Changes to a minibinder directed at a BrnT family toxin

The target was a BrnT family toxin from Paraburkholderia.

Target sequence: MTQTNIVWNEDKRLRNIRDHDVDFVDVDDTFFMDYYALTLPDNRHSEQRFVTVAMNGVGAILFVCYAYEENGDIALISARRADASERTQYEAQR

Starting binder sequence: RRLPLTPEEREVVERAAAALEEAGVPVRALERLPSGTPAVVVARDANLSPALARAQVVVRALGYVIQASLRRDPDGRTYTIIRLVREEEQ

Folding the sequences together gives this model.
Amino acid sequence: MTQTNIVWNEDKRLRNIRDHDVDFVDVDDTFFMDYYALTLPDNRHSEQRFVTVAMNGVGAILFVCYAYEENGDIALISARRADASERTQYEAQR
Amino acid sequence: RRLPLTPEEREVVERAAAALEEAGVPVRALERLPSGTPAVVVARDANLSPALARAQVVVRALGYVIQASLRRDPDGRTYTIIRLVREEEQ
């Protein structure tokens, strides 16, 4: 496997649990290796961000916002469960 | 090449490690990463989520915050690298 790491700061993880009931520890390698993932750039920010809808290692379909660091690591910004429309779009291409 | 932990770094990594162990997460290693950052390495564990929260409280009292990452080792096992970073003024 590659040397790309999934990284987060703890304050963001705790806030994300409070706000979305999703733990960053569940955004795993399987999520970012999902061949059926839907990924879009998010151009609303000064730094380049991306949004991905994909399935994690336990079968949850998540909507994850992240940025790449210079070394290629994936820095998590937020994560939530996909809504019904997003889940339908993801499942349509399987 | 790794350098030895300074006394300050040793205190913060040992305090983080103790908090993780008290929460039921066995500590695999205490390291200074190649970047120079002190870290605690743990394996996958069901208690990791609450253990991270408790460790954050402990290290923040010493002026540090946690930045975590998932790393896959060459043997195929996944570890969490708990980096201890000095809290910058905001």

All structures and outcomes described here were predicted computationally, and none was measured experimentally.

(1) The change p.Leu70Met lay in binder strand 3, where leucine rested against target Trp8 and shared a backbone hydrogen bond with Ile6. Under this variant, interaction with the target was predicted to be favoured. Methionine kept both contacts and added target Val25, probably through its longer reach, while binder Arg72 gained a backbone hydrogen bond to target Gln3. This candidate became the parent sequence.

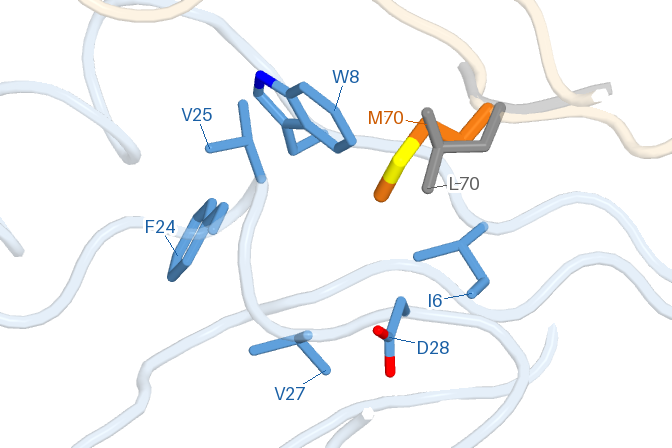
The p.Leu70Met site, with the old side chain gray, the new one orange, and target residues, including Ile6, Trp8 and Val25, blue. In every panel, a dashed line is a polar contact in that particular model; the discussion ignores those that don't recur across predictions.

(2) In p.Ala68Leu/p.Arg71Lys, also in strand 3, the alanine had touched target Trp8 and paired with its backbone, and the arginine had contacted target Asn5. According to the prediction, this candidate bound far worse than the parent sequence. No reliable binding arrangement emerged. Leucine may have crowded the paired strands, although the changes were not tested separately.

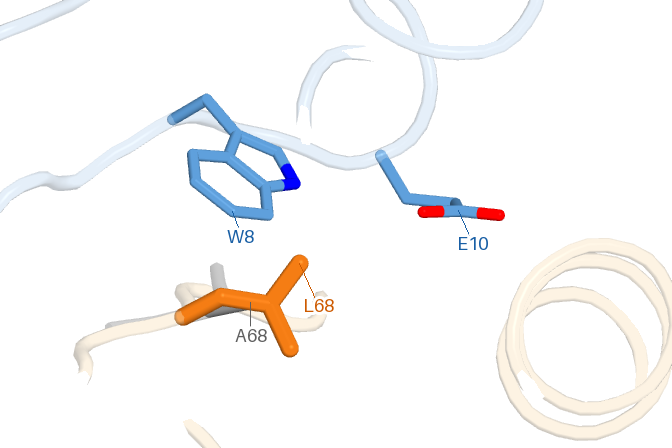
The p.Ala68Leu site with target Trp8 and Glu10.

(3) The changes p.Ala61Gly/p.Met70Leu replaced a helix 2 alanine without persistent target contact and the methionine adjoining target Ile6, Trp8 and Val25. Against the parent sequence, the candidate lost on predicted affinity. Leu70 gave up the Val25 contact, reversing candidate 1, which could explain the loss without any contribution from Gly61.

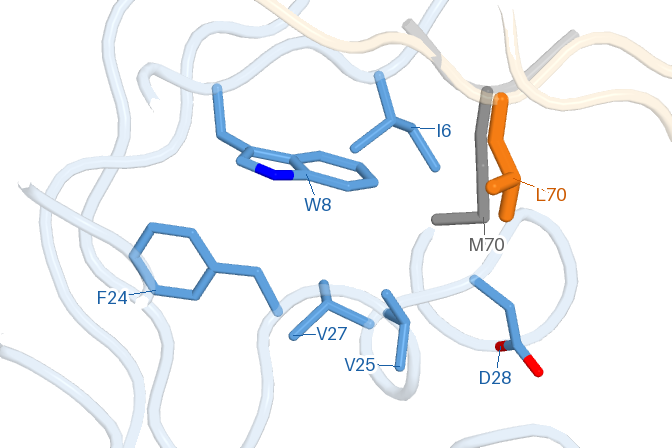
The p.Met70Leu site with target residues including Ile6, Trp8 and Val25.

(4) In helix 2, p.Gln56Lys replaced a glutamine that lay against target Glu10 and hydrogen-bonded to Asp11. Interaction was predicted to be strongly disfavoured, and the binder could not be placed with confidence. Despite the acidic neighbours, a positive charge apparently could not substitute for the shape and hydrogen bonding of the amide.

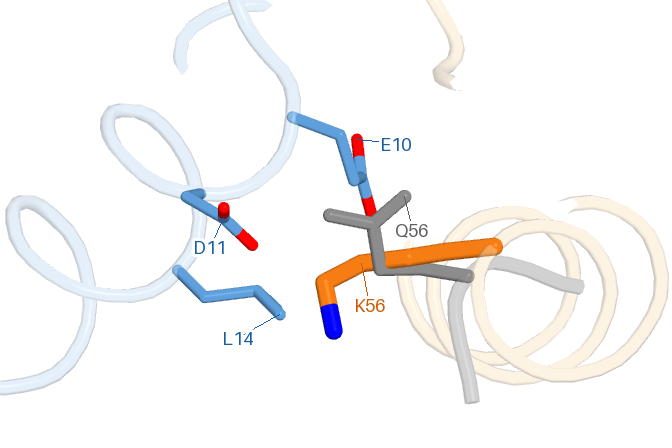
The p.Gln56Lys site with target Glu10, Asp11 and Leu14.

(5) The change p.Ala53Tyr affected a helix 2 residue with a backbone hydrogen bond to target Glu10. The prediction had this candidate binding far worse than the parent sequence. Tyrosine retained the bond and also touched target Leu14, so the contacts did not explain the loss. The ring may have been too bulky here.

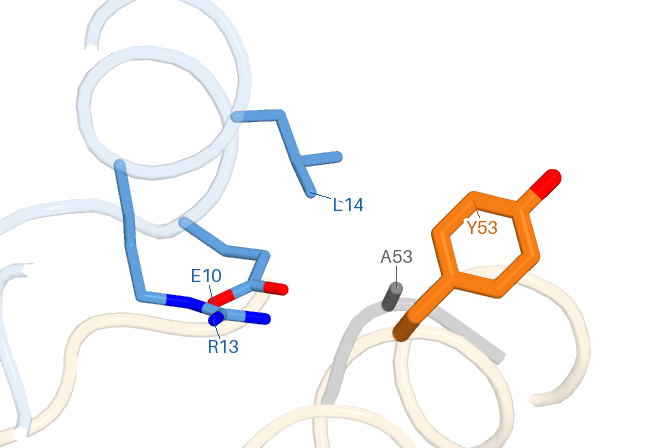
The p.Ala53Tyr site with target Glu10, Arg13 and Leu14.

(6) With p.Leu52His, histidine replaced a helix 2 leucine that leaned on target Arg13. Against the parent sequence, the candidate lost heavily on computed affinity. No dependable complex was obtained. Leucine may have suited the hydrocarbon portion of the arginine better than a polar ring did.

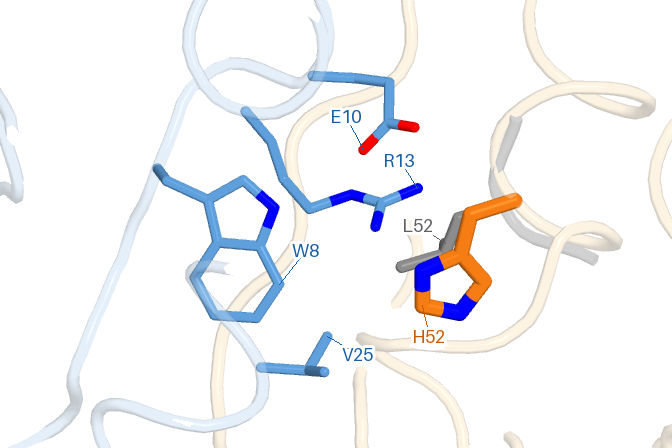
The p.Leu52His variant laid onto the parent pose, with target Trp8, Glu10, Arg13 and Val25.

(7) The change p.Gln56His replaced the glutamine contacting target Glu10 and Asp11. Interaction was predicted to be disfavoured. Histidine preserved both the Glu10 contact and the Asp11 hydrogen bond, leaving no evident cause, though its rigid ring may have made them with poorer geometry.

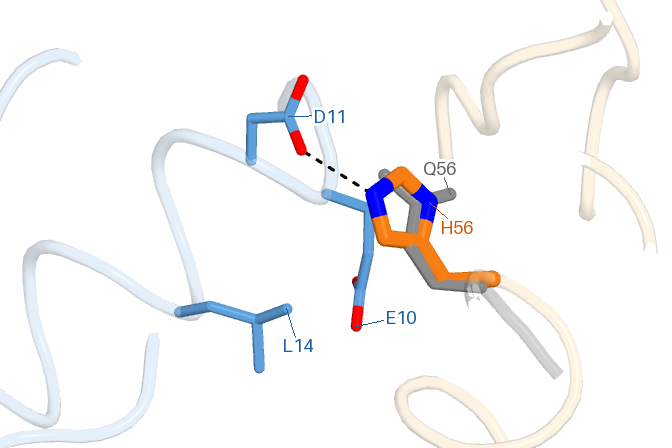
The p.Gln56His site with target Glu10, Asp11 and Leu14.

(8) In p.Arg60Phe, the original helix 2 arginine formed a salt bridge with target Asp11. According to the prediction, the candidate bound far worse than the parent sequence. Its placement was uncertain, plausibly because an uncharged aromatic ring could not pair with the carboxylate.

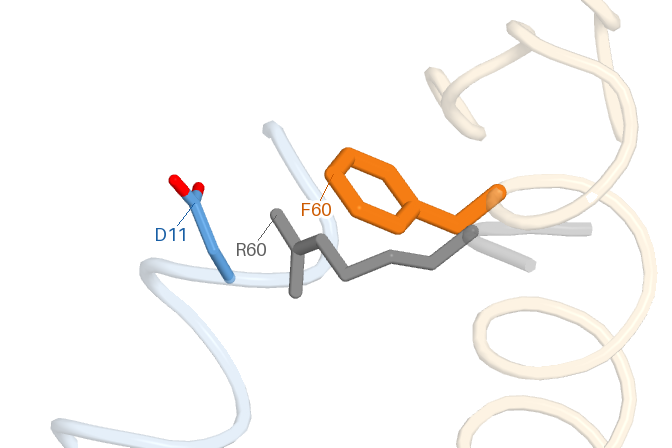
The p.Arg60Phe site with target Asp11.

(9) The change p.Ser49Asp replaced a helix 2 serine that hydrogen-bonded to target Arg13 and Asp23 and also made a backbone hydrogen bond to Arg13. The candidate fell far behind the parent sequence on predicted affinity and had no well-defined binding mode. Repulsion from Asp23 may have outweighed any attraction to Arg13.

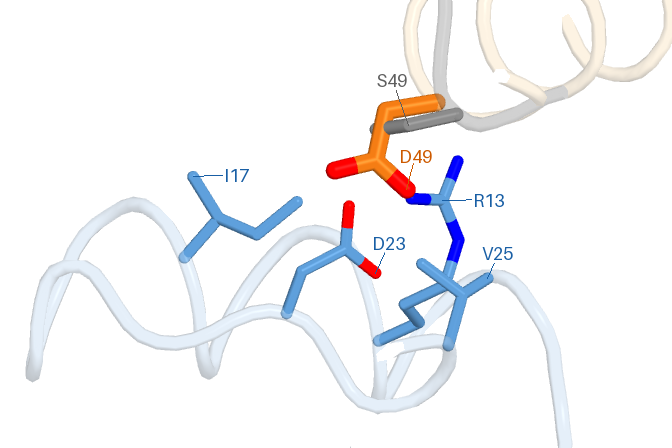
The p.Ser49Asp variant laid onto the parent pose, with target Arg13, Ile17, Asp23 and Val25.

(10) In strand 3, p.Gln67His replaced a glutamine that only grazed target Trp8. Under this variant, interaction was predicted to be favoured. Histidine settled against target Asn9, its flat ring perhaps offering the neighbouring strand a firmer surface. This candidate became the parent sequence.

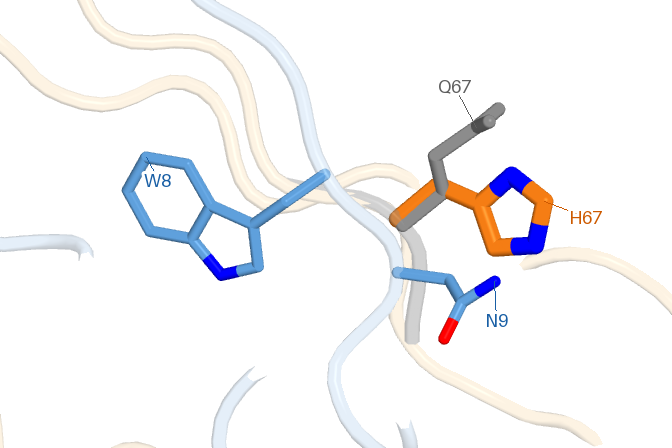
The p.Gln67His site with target Trp8 and Asn9.

(11) The changes p.Val41Ile/p.Ala43Pro affected strand 2 residues with no sustained target contact. The candidate was predicted to bind about as well as the parent sequence, which was retained. Neither new residue engaged the target, probably explaining the similar outcome.

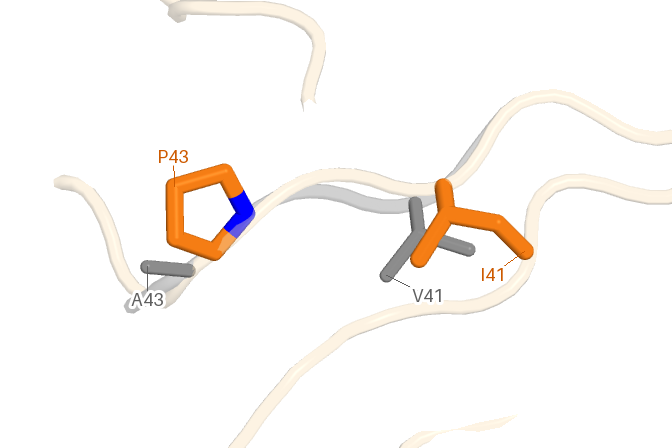
The p.Val41Ile/p.Ala43Pro sites, with no target residue near enough to be drawn.

(12) The change p.Leu52His was applied to the parent sequence now carrying His67, replacing the leucine beside target Arg13. The candidate lost by a wide margin on predicted affinity. As in candidate 6, no reliable complex emerged, suggesting that the gain in strand 3 could not offset this change in helix 2.

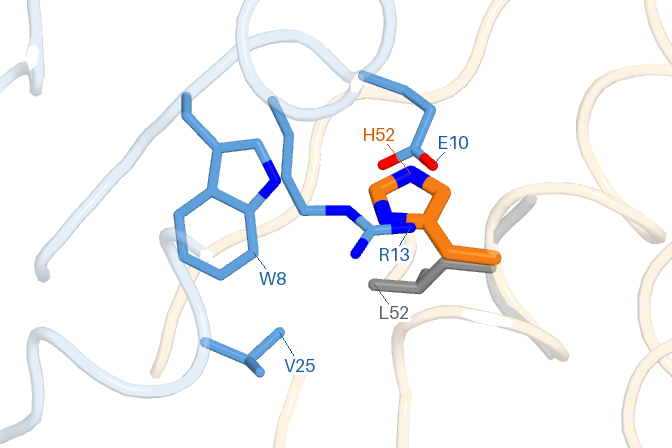
The p.Leu52His variant superimposed on the parent pose, with target Trp8, Glu10, Arg13 and Val25.

(13) In p.Ala43Pro/p.Ser69Met, the alanine had no lasting target contact, and the strand 3 serine only brushed target Asn5, Ile6 and Val7. Interaction was predicted to be strongly favoured. Met69 lay across Asn5 and Val7, binder Leu48 gained contact with target Val25, and Pro43 stayed off the interface. Better coverage of the target strand by methionine was the likelier cause, given the neutral result with proline in candidate 11, but neither change was tested alone. Both entered the parent sequence.

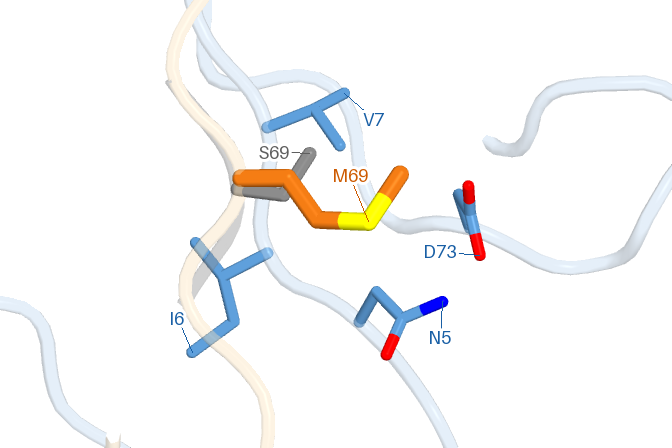
The p.Ser69Met site with target Asn5, Ile6, Val7 and Asp73.

(14) The change p.Arg72Lys replaced a strand 3 arginine that lay against target Asp29 in a salt bridge and made a backbone hydrogen bond to Gln3. According to the prediction, binding was about the same, and the parent sequence was kept. Lysine reproduced these contacts, although binder Leu48 lost target Val25. Either positive side chain appeared adequate.

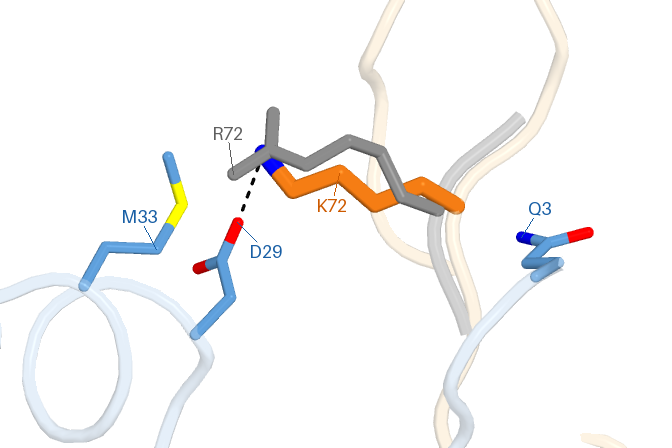
The p.Arg72Lys site with target Gln3, Asp29 and Met33.

(15) In p.Gln56Tyr/p.Ala68Val, the glutamine had contacted target Glu10 and Asp11, and the alanine had paired with target Trp8. Against the parent sequence, the candidate lost heavily on modelled affinity. Both positions kept their contacts, Tyr56 added target Leu14, and binder Arg44 formed a salt bridge with target Asp29. However, binder Arg60 lost its bridge to Asp11, and binder Leu48 left target Val25. Added bulk at either position may have shifted helix 2.

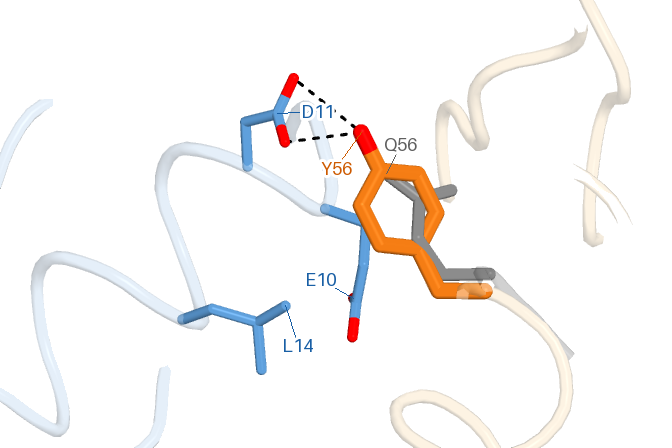
The p.Gln56Tyr site with target Glu10, Asp11 and Leu14.

(16) The changes p.Gln56Asn/p.Met69Ser shortened the side chain contacting target Glu10 and Asp11 and the one covering target Asn5 and Val7. Interaction was predicted to be strongly disfavoured. Asn56 kept its partners, but Ser69 only skimmed target Ile6 and Val7, and binder Leu48 and Arg72 lost their packing against target Val25 and Asp29, respectively. Reduced strand coverage probably contributed, though the effect of asparagine could not be separated.

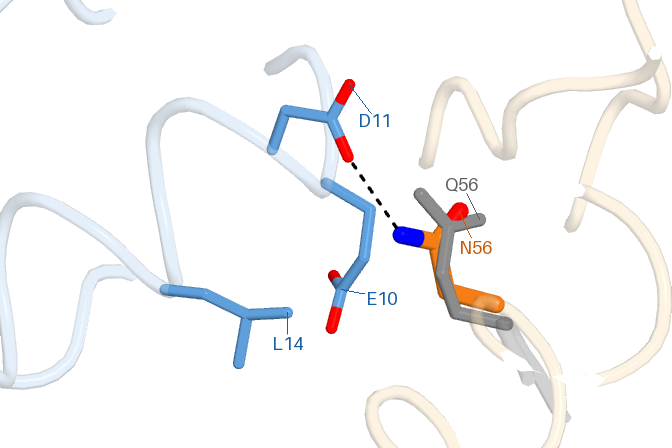
The p.Gln56Asn site with target Glu10, Asp11 and Leu14.

(17) The change p.Ala53Gly removed the methyl group of an alanine that now lightly touched target Glu10, Arg13 and Leu14. The candidate was predicted to bind far worse than the parent sequence. Gly53 made a backbone hydrogen bond to Glu10 and binder Met70 gained packing against target Ile6, but binder Ser49 lost a hydrogen bond to Arg13 and binder Leu48 lost target Val25. Glycine may have loosened the helix. Together with candidate 5, this suggested a need for a small, helix-forming residue.

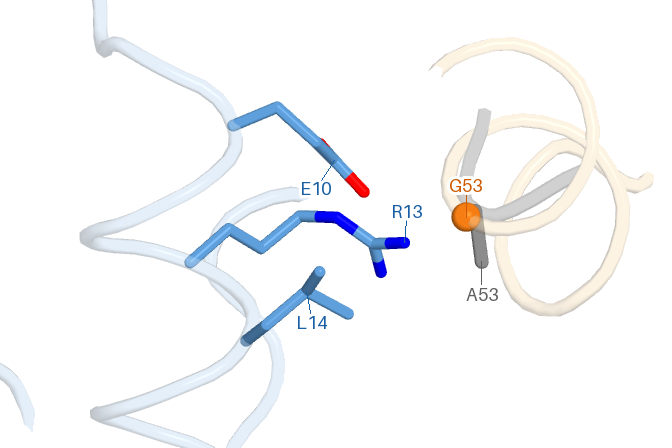
The p.Ala53Gly site with target Glu10, Arg13 and Leu14.

(18) In p.Ser49Asn/p.Met69Glu, the serine had hydrogen-bonded to target Arg13 and Asp23, and the methionine had covered target Asn5 and Val7. Against the parent sequence, the candidate lost greatly on predicted affinity. Asn49 made only glancing contact with target Arg13, Ile17 and Asp23. Glu69 kept the packing and hydrogen-bonded to Asn5, but approached the like charge of target Asp73. Binder Leu48, Leu52 and Ala53 gained contacts with target Arg13, Glu10 and Leu14, respectively, while binder Arg72 lost packing against target Asp29. The missing serine bonds, charge repulsion or both may have been responsible.

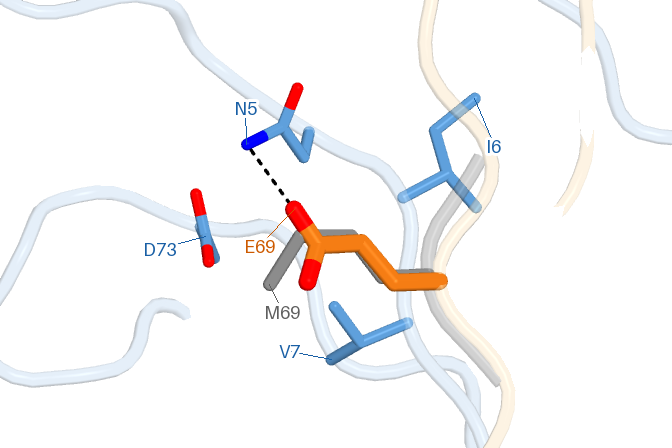
The p.Met69Glu site with target Asn5, Ile6, Val7 and Asp73.

The best design overall was candidate 13, which carried p.Ala43Pro/p.Gln67His/p.Ser69Met/p.Leu70Met and was predicted to bind far better than the starting design.

Final binder sequence: RRLPLTPEEREVVERAAAALEEAGVPVRALERLPSGTPAVVVPRDANLSPALARAQVVVRALGYVIHAMMRRDPDGRTYTIIRLVREEEQ

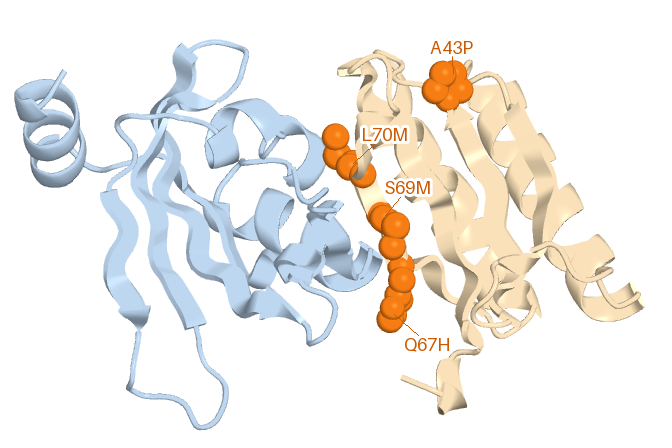
The final complex, with the target pale blue, the binder pale orange, and side chains differing from the start shown as orange spheres.

The predictions favoured a binder strand whose backbone paired with target Glu10, Trp8 and Ile6 through Ile66, Ala68 and Met70. Every gain involved fuller side-chain packing along this strand: histidine at 67 against target Asn9, methionine at 70 against Trp8 and Val25, and probably methionine at 69 across Asn5 and Val7. Binder Arg71 rested on target Gln3 and Asn5, and position 72 accepted arginine or lysine opposite target Asp29.

In binder helix 2, where Leu48 met target Val25, the predictions favoured the original side chains: a small hydrogen-bonding serine at 49 for target Arg13 and Asp23, an aliphatic leucine at 52 against Arg13, alanine at 53, glutamine at 56 for Glu10 and Asp11, and a positive arginine at 60 for Asp11. They disfavoured aspartate at 49, histidine at 52, tyrosine or glycine at 53, lysine or histidine at 56, and phenylalanine at 60. Larger residues at 68 and a negative charge at 69 also appeared best avoided, although that evidence came only from combined changes.